Shaping a nanobody against the sulfurtransferase subunit TusC

The nanobody covers a mostly helical patch of TusC, a sulfurtransferase complex subunit from Gammaproteobacteria. One stretch of the patch presents leucine, alanine and phenylalanine, another presents methionine and tyrosine, and charged residues lie around them. All structures and outcomes here come from computational predictions of the complex, not from measurements.

The target sequence is: MSTTETKNLLFVFDKAPHSSPAAKEGLDALLTASAFGQNVTLLLIGDGIYQIMTNQDPSLLPSKNTAAIFQALDMYGIEKIVTLQSTLDERNLTTADLTIECGIISNDEIADLYSAQQQILSF

The starting nanobody is: EVQLVESGGGLVQTGDSLRLSCAASGSDFILLIMAWFRQAPGKQRELVARVDIAGQAKYADFAKVRFTISRDTAKQTVYLQMSSLRPEDTAVYYCAVADKRGIYWGQGTQVTVSS

The two are predicted to dock like this:
């Protein structure tokens, strides 16, 4: 018997690609939750924004496999991808520096986003 | 390696129905997404529909009314039921599946809709 209870899940990536192995675990969880019908949102803040950056410094880039998955998130059905304006500003980045479309949210919007989630997972 | 076998294409008349099938084999991981794309001559490949493991589907605007995607998890097979076919539906239809490691493509099956 299958239940279709949909949960709102927030996946927060806030660590640089090479500082922790957590990104692969987070992607596995994100892809699985989305594929099983959960309402997922991906939030890239802090150094997590480098997971989707077109950086010329190879030391900041994720592995090829990880980068390829982030670039294909729409194929996996993940369309709610957001960051903060302050995350971009603090790093002198704009949306043109990102490999995928990413929404920019305000402080008010992030508070509303967090309050609407059944679970918040950090990576 | 994941292998995909599409079938069910062919030549039909305007207004006819067709059912495309795509059987996947050889994946070491759960197939998270199964999908159909199409490519008409001189045009870019475009999504027709995709379905996740929970059965949630997304359709391109042109497909929402006339096409239905479904999957059979036991057979690792995805279907595209196409109704009220029109000449503009003429294209090579490609099966695509995705696991946690990437996206895999079939060889394509031709669908031709004559007036």
């Amino acid at each position: 018997m299958s239940t279709t209870e949909t949960k709102n899940l927030l996946f927060v990536f806030d660590k640089a690609p090479h500082s922790s192995p957590a990104a692969k675990e987070g992607l596995d969880a994100l892809l699985t939750a989305s594929a099983f019908g959960q309402n997922v949102t991906l939030l890239l803040i802090g150094d997590g924004i480098y997971q989707i950056m077109t950086n010329q410094d190879p030391s900041l880039l994720p592995s090829k496999n990880t980068a390829a998955i982030f670039q294909a998130l729409d194929m996996y059905g993940i369309e709610k991808i957001v960051t903060l304006q302050s995350t971009l500003d603090e790093r002198n980045l704009t949306t043109a520096d990102l490999t995928i479309e990413c929404g920019i949210i305000s402080n008010d919007e992030i508070a509303d986003l967090y309050s609407a989630q059944q679970q918040i997972l950090s990576f | 390696e994941v292998q995909l076998v599409e079938s069910g294409g062919g030549l039909v008349q305007t207004g006819d129905s067709l059912r495309l099938s795509c059987a996947a084999s050889g994946s070491d991981f759960i197939l998270l997404i199964m999908a159909w794309f199409r490519q008409a001559p001189g045009k870019q490949r475009e999504l027709v529909a995709r379905v996740d493991i929970a059965g949630q589907a997304k359709y391109a605007d042109f497909a929402k009314v006339r096409f239905t995607i479904s999957r059979d998890t036991a057979k690792q097979t995805v279907y595209l039921q196409m109704s009220s076919l029109r000449p503009e539906d003429t294209a090579v239809y490609y099966c695509a599946v995705a696991d946690k490691r990437g996206i895999y493509w079939g060889q394509g099956t031709q669908v031709t809709v004559s007036s």

Numbering runs sequentially along each chain and follows no antibody scheme. At the start, CDR1 lies against target Leu31, Ala35 and Tyr76, CDR2 meets target Ala35, Phe36 and Glu79, and CDR3 contacts target Met75 and Tyr76. Each trial mutates the best design so far, called the working design, and is compared with it.

Trial 1, L32S+A54V, gives a far poorer predicted binder. Binder Leu32 in CDR1 rests against target Leu31, Ala35 and Tyr76, while Ala54 in CDR2 touches target Phe36 and shares a backbone hydrogen bond with target Ala35. The variant has no reliable placement on TusC. Serine may be too small and polar to replace the leucine, but this pair cannot separate the two mutations.

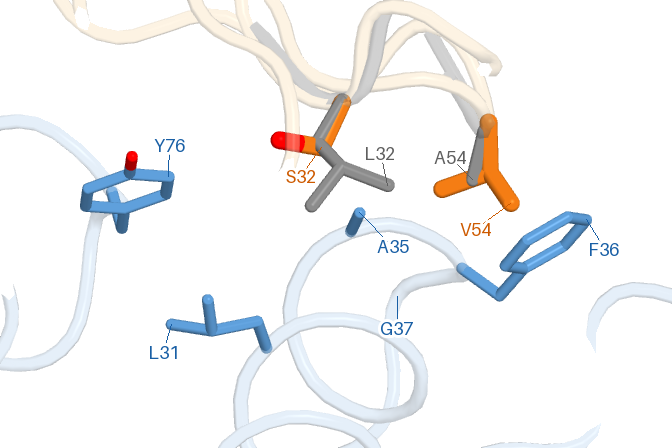
L32S+A54V overlaid on the working design's pose near target Leu31, Ala35, Phe36 and Tyr76, with old side chains gray, new ones orange and target residues blue. In every panel, a dashed line is a polar contact in that particular model; the description keeps to bonds found in a majority of the models.

Trial 2, Q56M+G102A, is predicted to bind much more weakly. Binder Gln56 in CDR2 only grazes target Gly37, whereas Gly102 in CDR3 hydrogen-bonds through its backbone to target Tyr76. No dependable complex emerges for the variant. Glycine allows backbone shapes that alanine disfavors, which could matter here, although the methionine may also contribute.

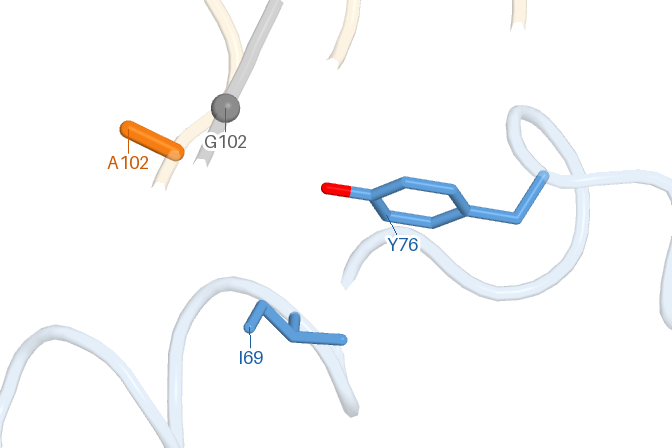
G102A beside target Ile69 and Tyr76.

In trial 3, A35Y+R101K is predicted to be strongly deleterious. The binder's own Ala35, in CDR1, lightly touches target Met75, and Arg101 in CDR3 brushes target Ile69 and Tyr76. The variant's position is uncertain. Since lysine keeps the charge, crowding by the much larger tyrosine is a plausible but untested cause.

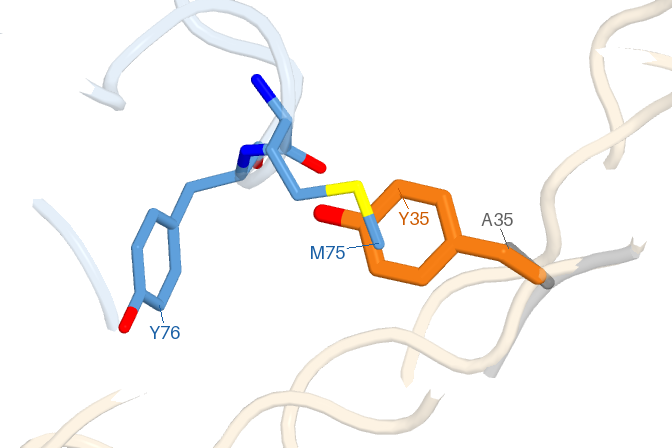
Binder A35Y superimposed on the working design's pose, with target Met75 and Tyr76.

Trial 4 introduces R50P+R101Q, which is expected to reduce affinity sharply. Binder Arg50 in CDR2 forms a salt bridge with target Glu79, while binder Arg101 makes only glancing contacts. The variant finds no convincing pose. Proline cannot form that bridge and may distort the backbone, making it the likelier cause.

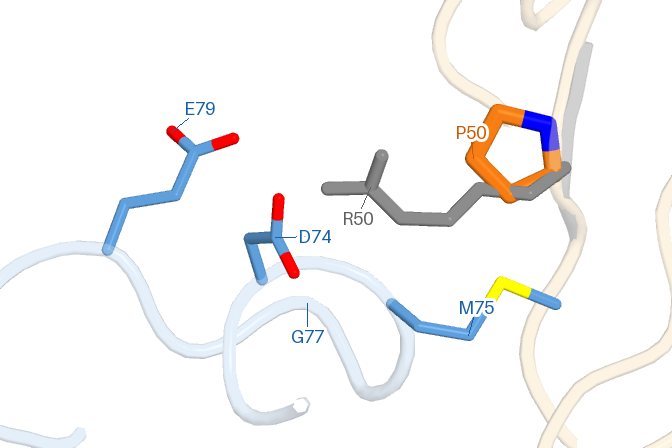
R50P placed on the working design's pose, near target Asp74, Met75 and Glu79.

Trial 5, L32E+I103N, yields a much poorer predicted binder. Both mutations replace hydrophobic contacts: binder Leu32 against target Leu31, Ala35 and Tyr76, and Ile103 in CDR3 against target Met75. The new complex cannot be modelled with confidence. Burying a carboxylate or an amide without polar partners is costly, so either mutation could be responsible.

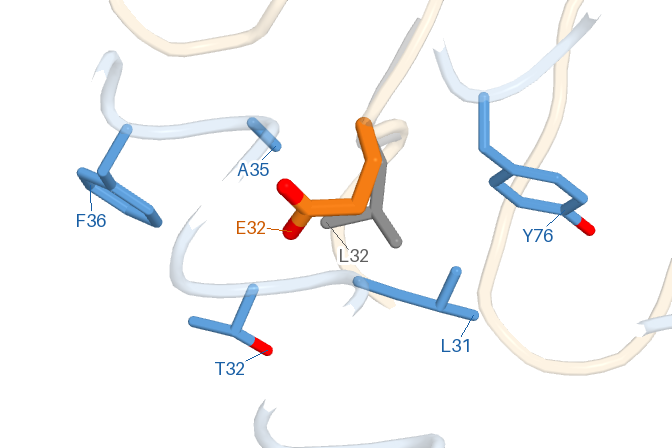
L32E overlaid on the working design's pose, facing target Leu31, Ala35 and Tyr76.

Trial 6 makes L32W alone, and the variant is predicted to bind far more weakly. The leucine's fit against target Leu31, Ala35 and Tyr76 gives way to an unresolved binding mode. Tryptophan is also hydrophobic, so size and shape appear to matter at binder position 32 as well as nonpolar character.

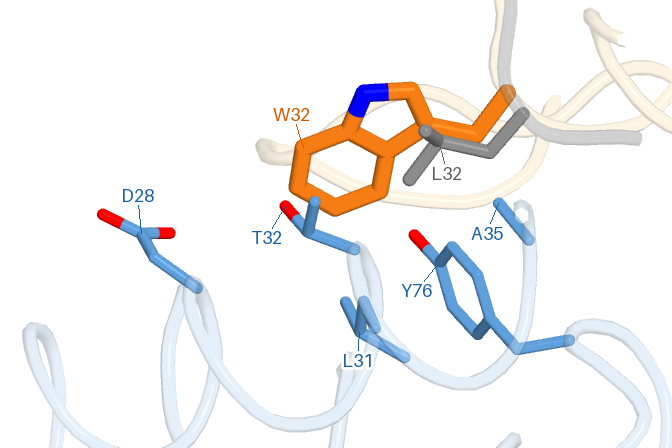
L32W among target Asp28, Leu31, Thr32, Ala35 and Tyr76.

In trial 7, A98V is expected to reduce affinity greatly. Binder Ala98 in CDR3 sits against target Tyr76, and with valine the nanobody has no trustworthy pose. Valine adds only two methyl groups, which suggests very little spare room for a branched side chain. The starting nanobody remains the working design.

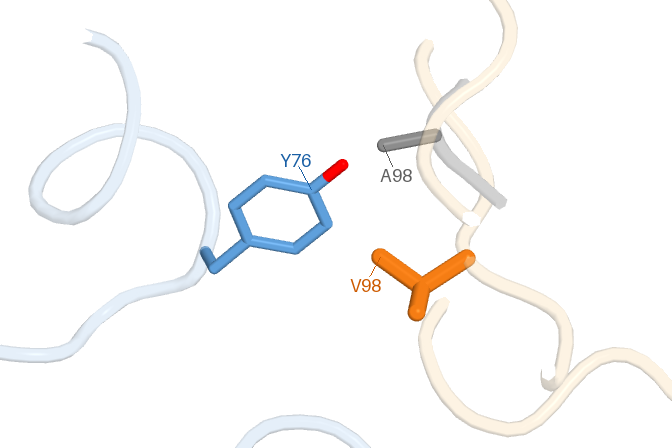
A98V next to target Tyr76.

Trial 8, D99N+R101E, is predicted to bind more tightly. In CDR3, Asn99 keeps the backbone hydrogen bond that Asp99 makes to target Tyr76. Where binder Arg101 only skims the surface, Glu101 forms a salt bridge with target Lys24 and a backbone hydrogen bond to target Asn65.

The charge reversal plausibly suits the nearby lysine, though neither mutation is tested alone. Like charges also come together: binder Glu101 approaches target Asp28, and binder Lys100 approaches target Lys24. Both mutations enter the working design.

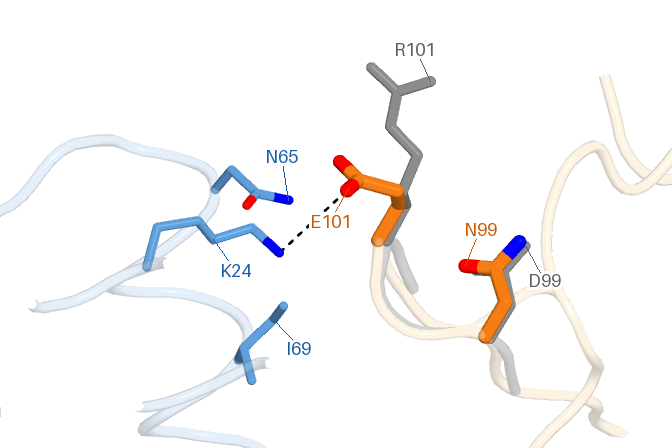
D99N+R101E with target Lys24, Asn65 and Ile69.

Trial 9, L32G+D52G, is predicted to be highly deleterious. Binder Leu32 lies against target Leu31 and Ala35, but Gly32 holds no steady contact. In CDR2, Asp52 rests on target Ala35, which Gly52 scarcely reaches. The nanobody shifts, and binder Ala54 loses both its backbone bond to target Ala35 and its contact with target Phe36. Binder Lys100 does move away from target Lys24, but the lost packing apparently outweighs that relief.

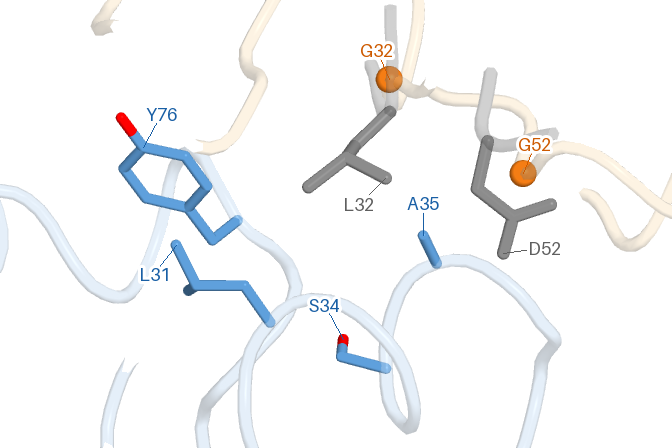
L32G+D52G near target Leu31, Ser34, Ala35 and Tyr76.

Trial 10 tests R50T, a far poorer predicted binder. Threonine is too short to replace binder Arg50 and lacks the charge for its salt bridge with target Glu79, and the variant cannot be placed reliably. This single mutation shows that the position matters, without distinguishing charge from reach.

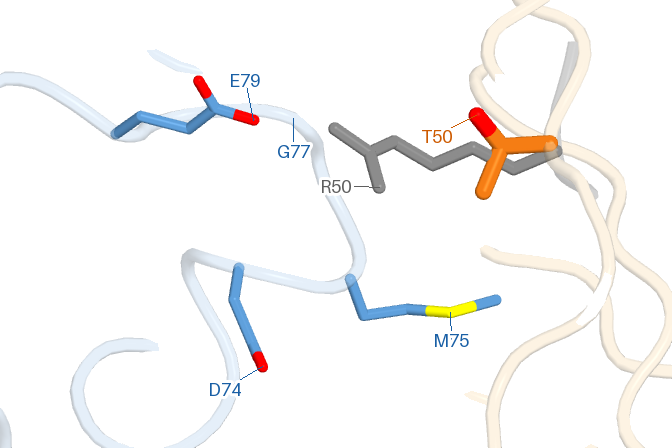
R50T superimposed on the working design's pose, with target Asp74, Met75 and Glu79.

In trial 11, K100L is expected to enhance affinity. Binder Lys100 in CDR3 has a salt bridge with target Asp28 and a backbone hydrogen bond to target Lys24, but it also brings its positive charge close to that lysine. Leu100 instead settles against target Asp28 and Leu31, and binder Glu101 no longer crowds the negative charge of target Asp28. Nonpolar packing and reduced repulsion seem to be worth more than the lost salt bridge. K100L is carried forward.

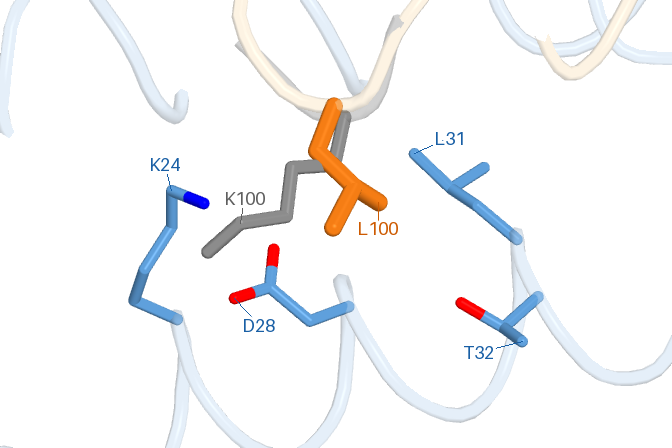
K100L beside target Lys24, Asp28, Leu31 and Thr32.

Trial 12, N99F+L100V, is predicted to bind much more weakly. Binder Asn99 supplies a backbone bond to target Tyr76, and binder Leu100 covers target Asp28 and Leu31. The variant's pose is too uncertain to assign contacts. Valine may fall short of the leucine's reach, or the aromatic ring may disturb the loop.

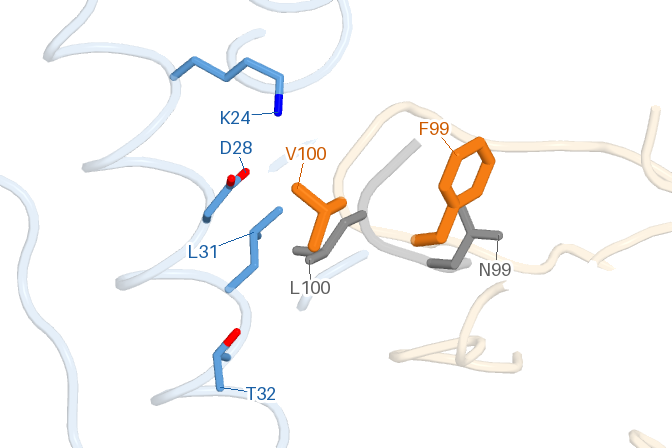
N99F+L100V with target Lys24, Asp28, Leu31 and Thr32.

Trial 13 makes N99Y, which is predicted to be strongly deleterious. Binder Tyr99 retains the asparagine's backbone hydrogen bond to target Tyr76, so the contacts do not explain the loss. The result does suggest that the aromatic residue at this position contributes to the outcome of trial 12.

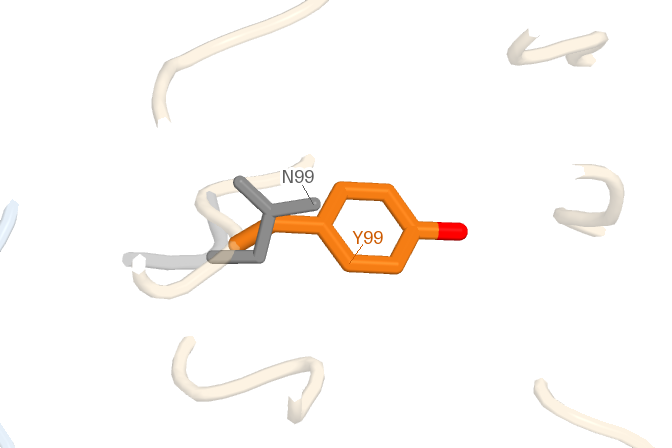
N99Y, with no target residue near enough to be drawn.

In trial 14, R50V+E101D is expected to reduce affinity severely. Valine cannot replace the salt bridge between binder Arg50 and target Glu79, while binder Glu101 by now only grazes target Asn65. No well-defined complex results. Losing the arginine is the probable cause, given R50T, though shortening the acid may add to it.

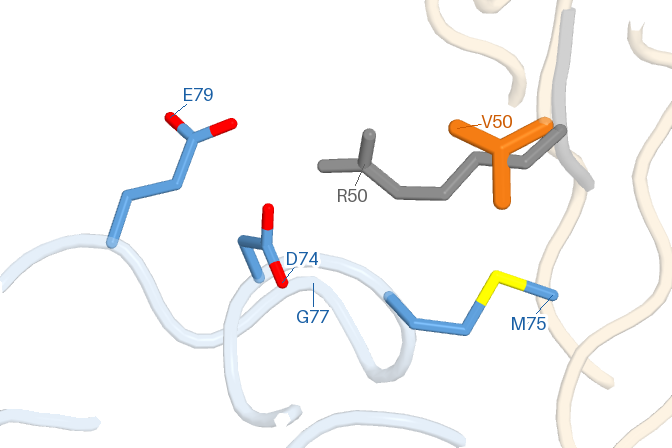
R50V laid over the working design's pose, near target Asp74, Met75 and Glu79.

Trial 15, L100K+E101L, is a poorer predicted binder. Binder Lys100 regains its salt bridge with target Asp28 at the expense of the leucine's packing against target Asp28 and Leu31. Binder Leu101 brushes target Asn65, much as the glutamate does, and also target Ile69. The result agrees with the preference for leucine in trial 11, although the second mutation may share responsibility.

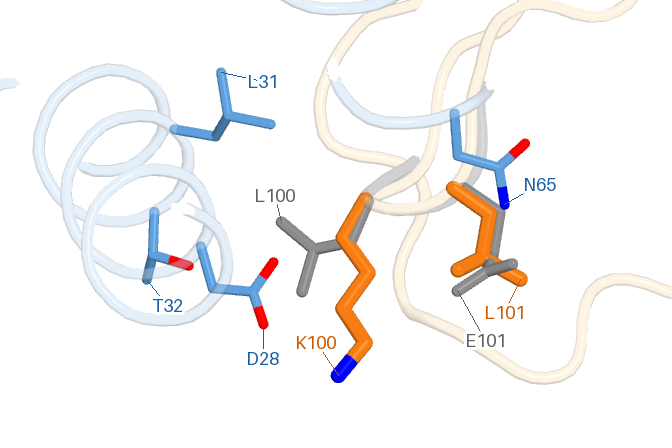
L100K+E101L alongside target Asp28, Leu31, Thr32 and Asn65.

Trial 16, L32K+I103V, is predicted to bind far more weakly. Lysine brings a charge to where binder Leu32 meets target Leu31, Ala35 and Tyr76, and valine trims binder Ile103, which lies against target Met75 and Tyr76. The variant has no credible placement. The loss fits the other replacements of Leu32, leaving the effect of valine unknown.

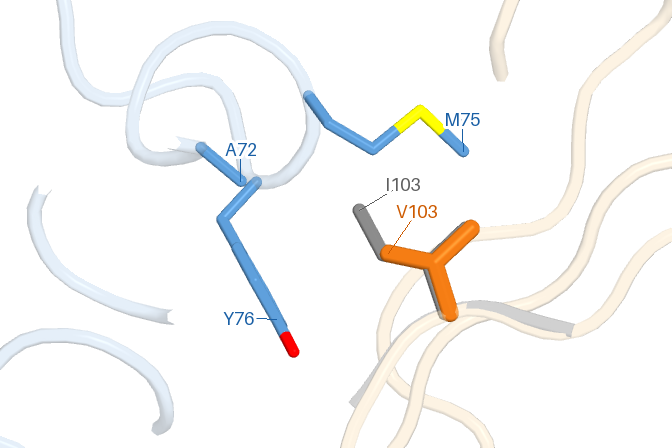
I103V overlaid on the working design's pose, with target Ala72, Met75 and Tyr76.

In trial 17, D52N+A54V is predicted to be beneficial. Binder Asn52 keeps the aspartate's contact with target Ala35 and adds a hydrogen bond to its backbone. An amide can donate such a bond, whereas a carboxylate cannot. Binder Val54 still contacts target Phe36, now with a larger nonpolar side chain, but lacks the alanine's backbone bond to target Ala35.

Either mutation could account for the gain, and both join the working design. Because valine is accommodated here, L32S becomes the likelier cause of the loss in trial 1, although the backgrounds differ.

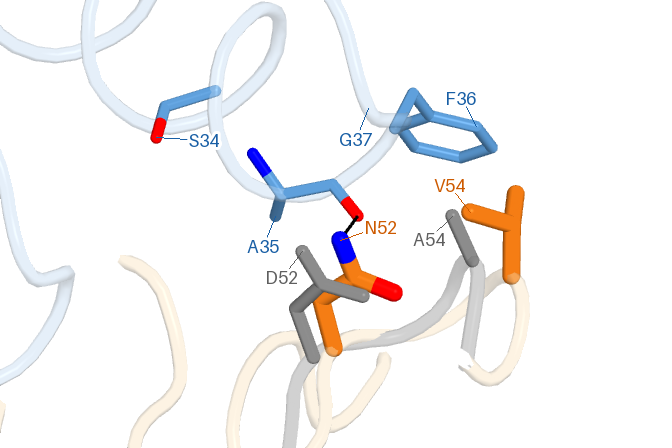
D52N+A54V beside target Ser34, Ala35, Phe36 and Gly37.

Trial 18, V54I+I103L, is predicted to be roughly neutral. Binder Ile54 meets target Phe36 as valine does. Binder Leu103 keeps the isoleucine's contact with target Met75 while exchanging target Gln71 for Ala72 and Tyr76. Both sites seem to accept similar aliphatic residues, unless opposing effects cancel. Neither mutation is kept.

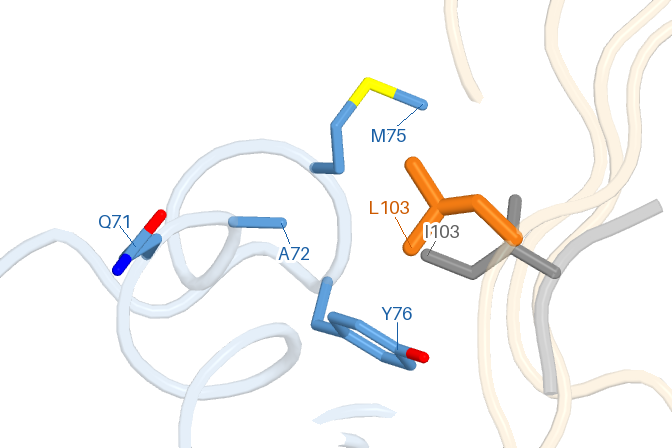
I103L among target Gln71, Ala72, Met75 and Tyr76.

The best design overall comes from trial 17 and carries D52N+A54V+D99N+K100L+R101E. It is a far better predicted binder than the starting nanobody, and its interface is modelled with confidence.

Its sequence is: EVQLVESGGGLVQTGDSLRLSCAASGSDFILLIMAWFRQAPGKQRELVARVNIVGQAKYADFAKVRFTISRDTAKQTVYLQMSSLRPEDTAVYYCAVANLEGIYWGQGTQVTVSS

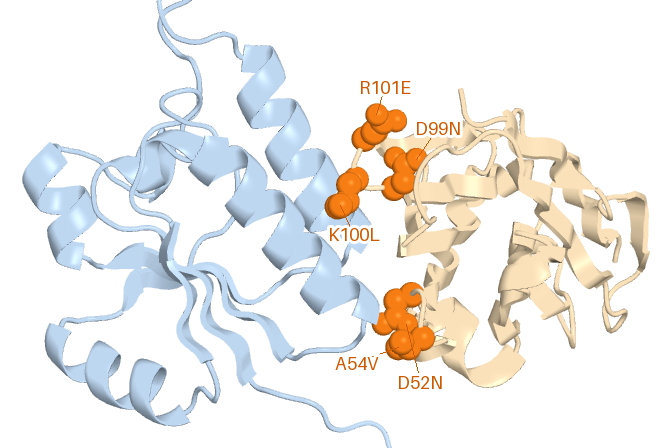
The whole final complex, with TusC pale blue, the nanobody pale orange and side chains that differ from the start as orange spheres.

The predictions favor a binder that closely surrounds target Met75 and Tyr76. Binder Ile33, Ile103 and the framework residues Phe37 and Trp105 cover the methionine. Binder Leu32, Ile33, Arg50 and Ala98 lie against the tyrosine, to which binder Asn99 adds a backbone hydrogen bond. Leucine is favored at binder position 32, a small side chain at 98 and arginine at 50. In the final model that arginine contacts target Tyr76 instead of bridging to Glu79, so its value may extend beyond charge.

At target Ala35 and Phe36, the favored arrangement combines hydrogen bonds from binder Asn52 and the Ile53 backbone with aliphatic packing from positions 53 and 54. Near target Asp28 and Leu31, leucine is preferred to lysine at binder position 100. Binder Asn99 and Glu101 are supported as a pair, and conservative aliphatic changes at 54 and 103 appear tolerable together.

The predictions argue against valine at binder position 98, aromatic rings at 99, tryptophan at 32 and the loss of Arg50. Small, polar or charged replacements for Leu32 also look unfavorable, though that evidence comes from paired mutations. On this surface, well-fitted nonpolar side chains and hydrogen bonds involving the backbone appear to carry most of the predicted binding.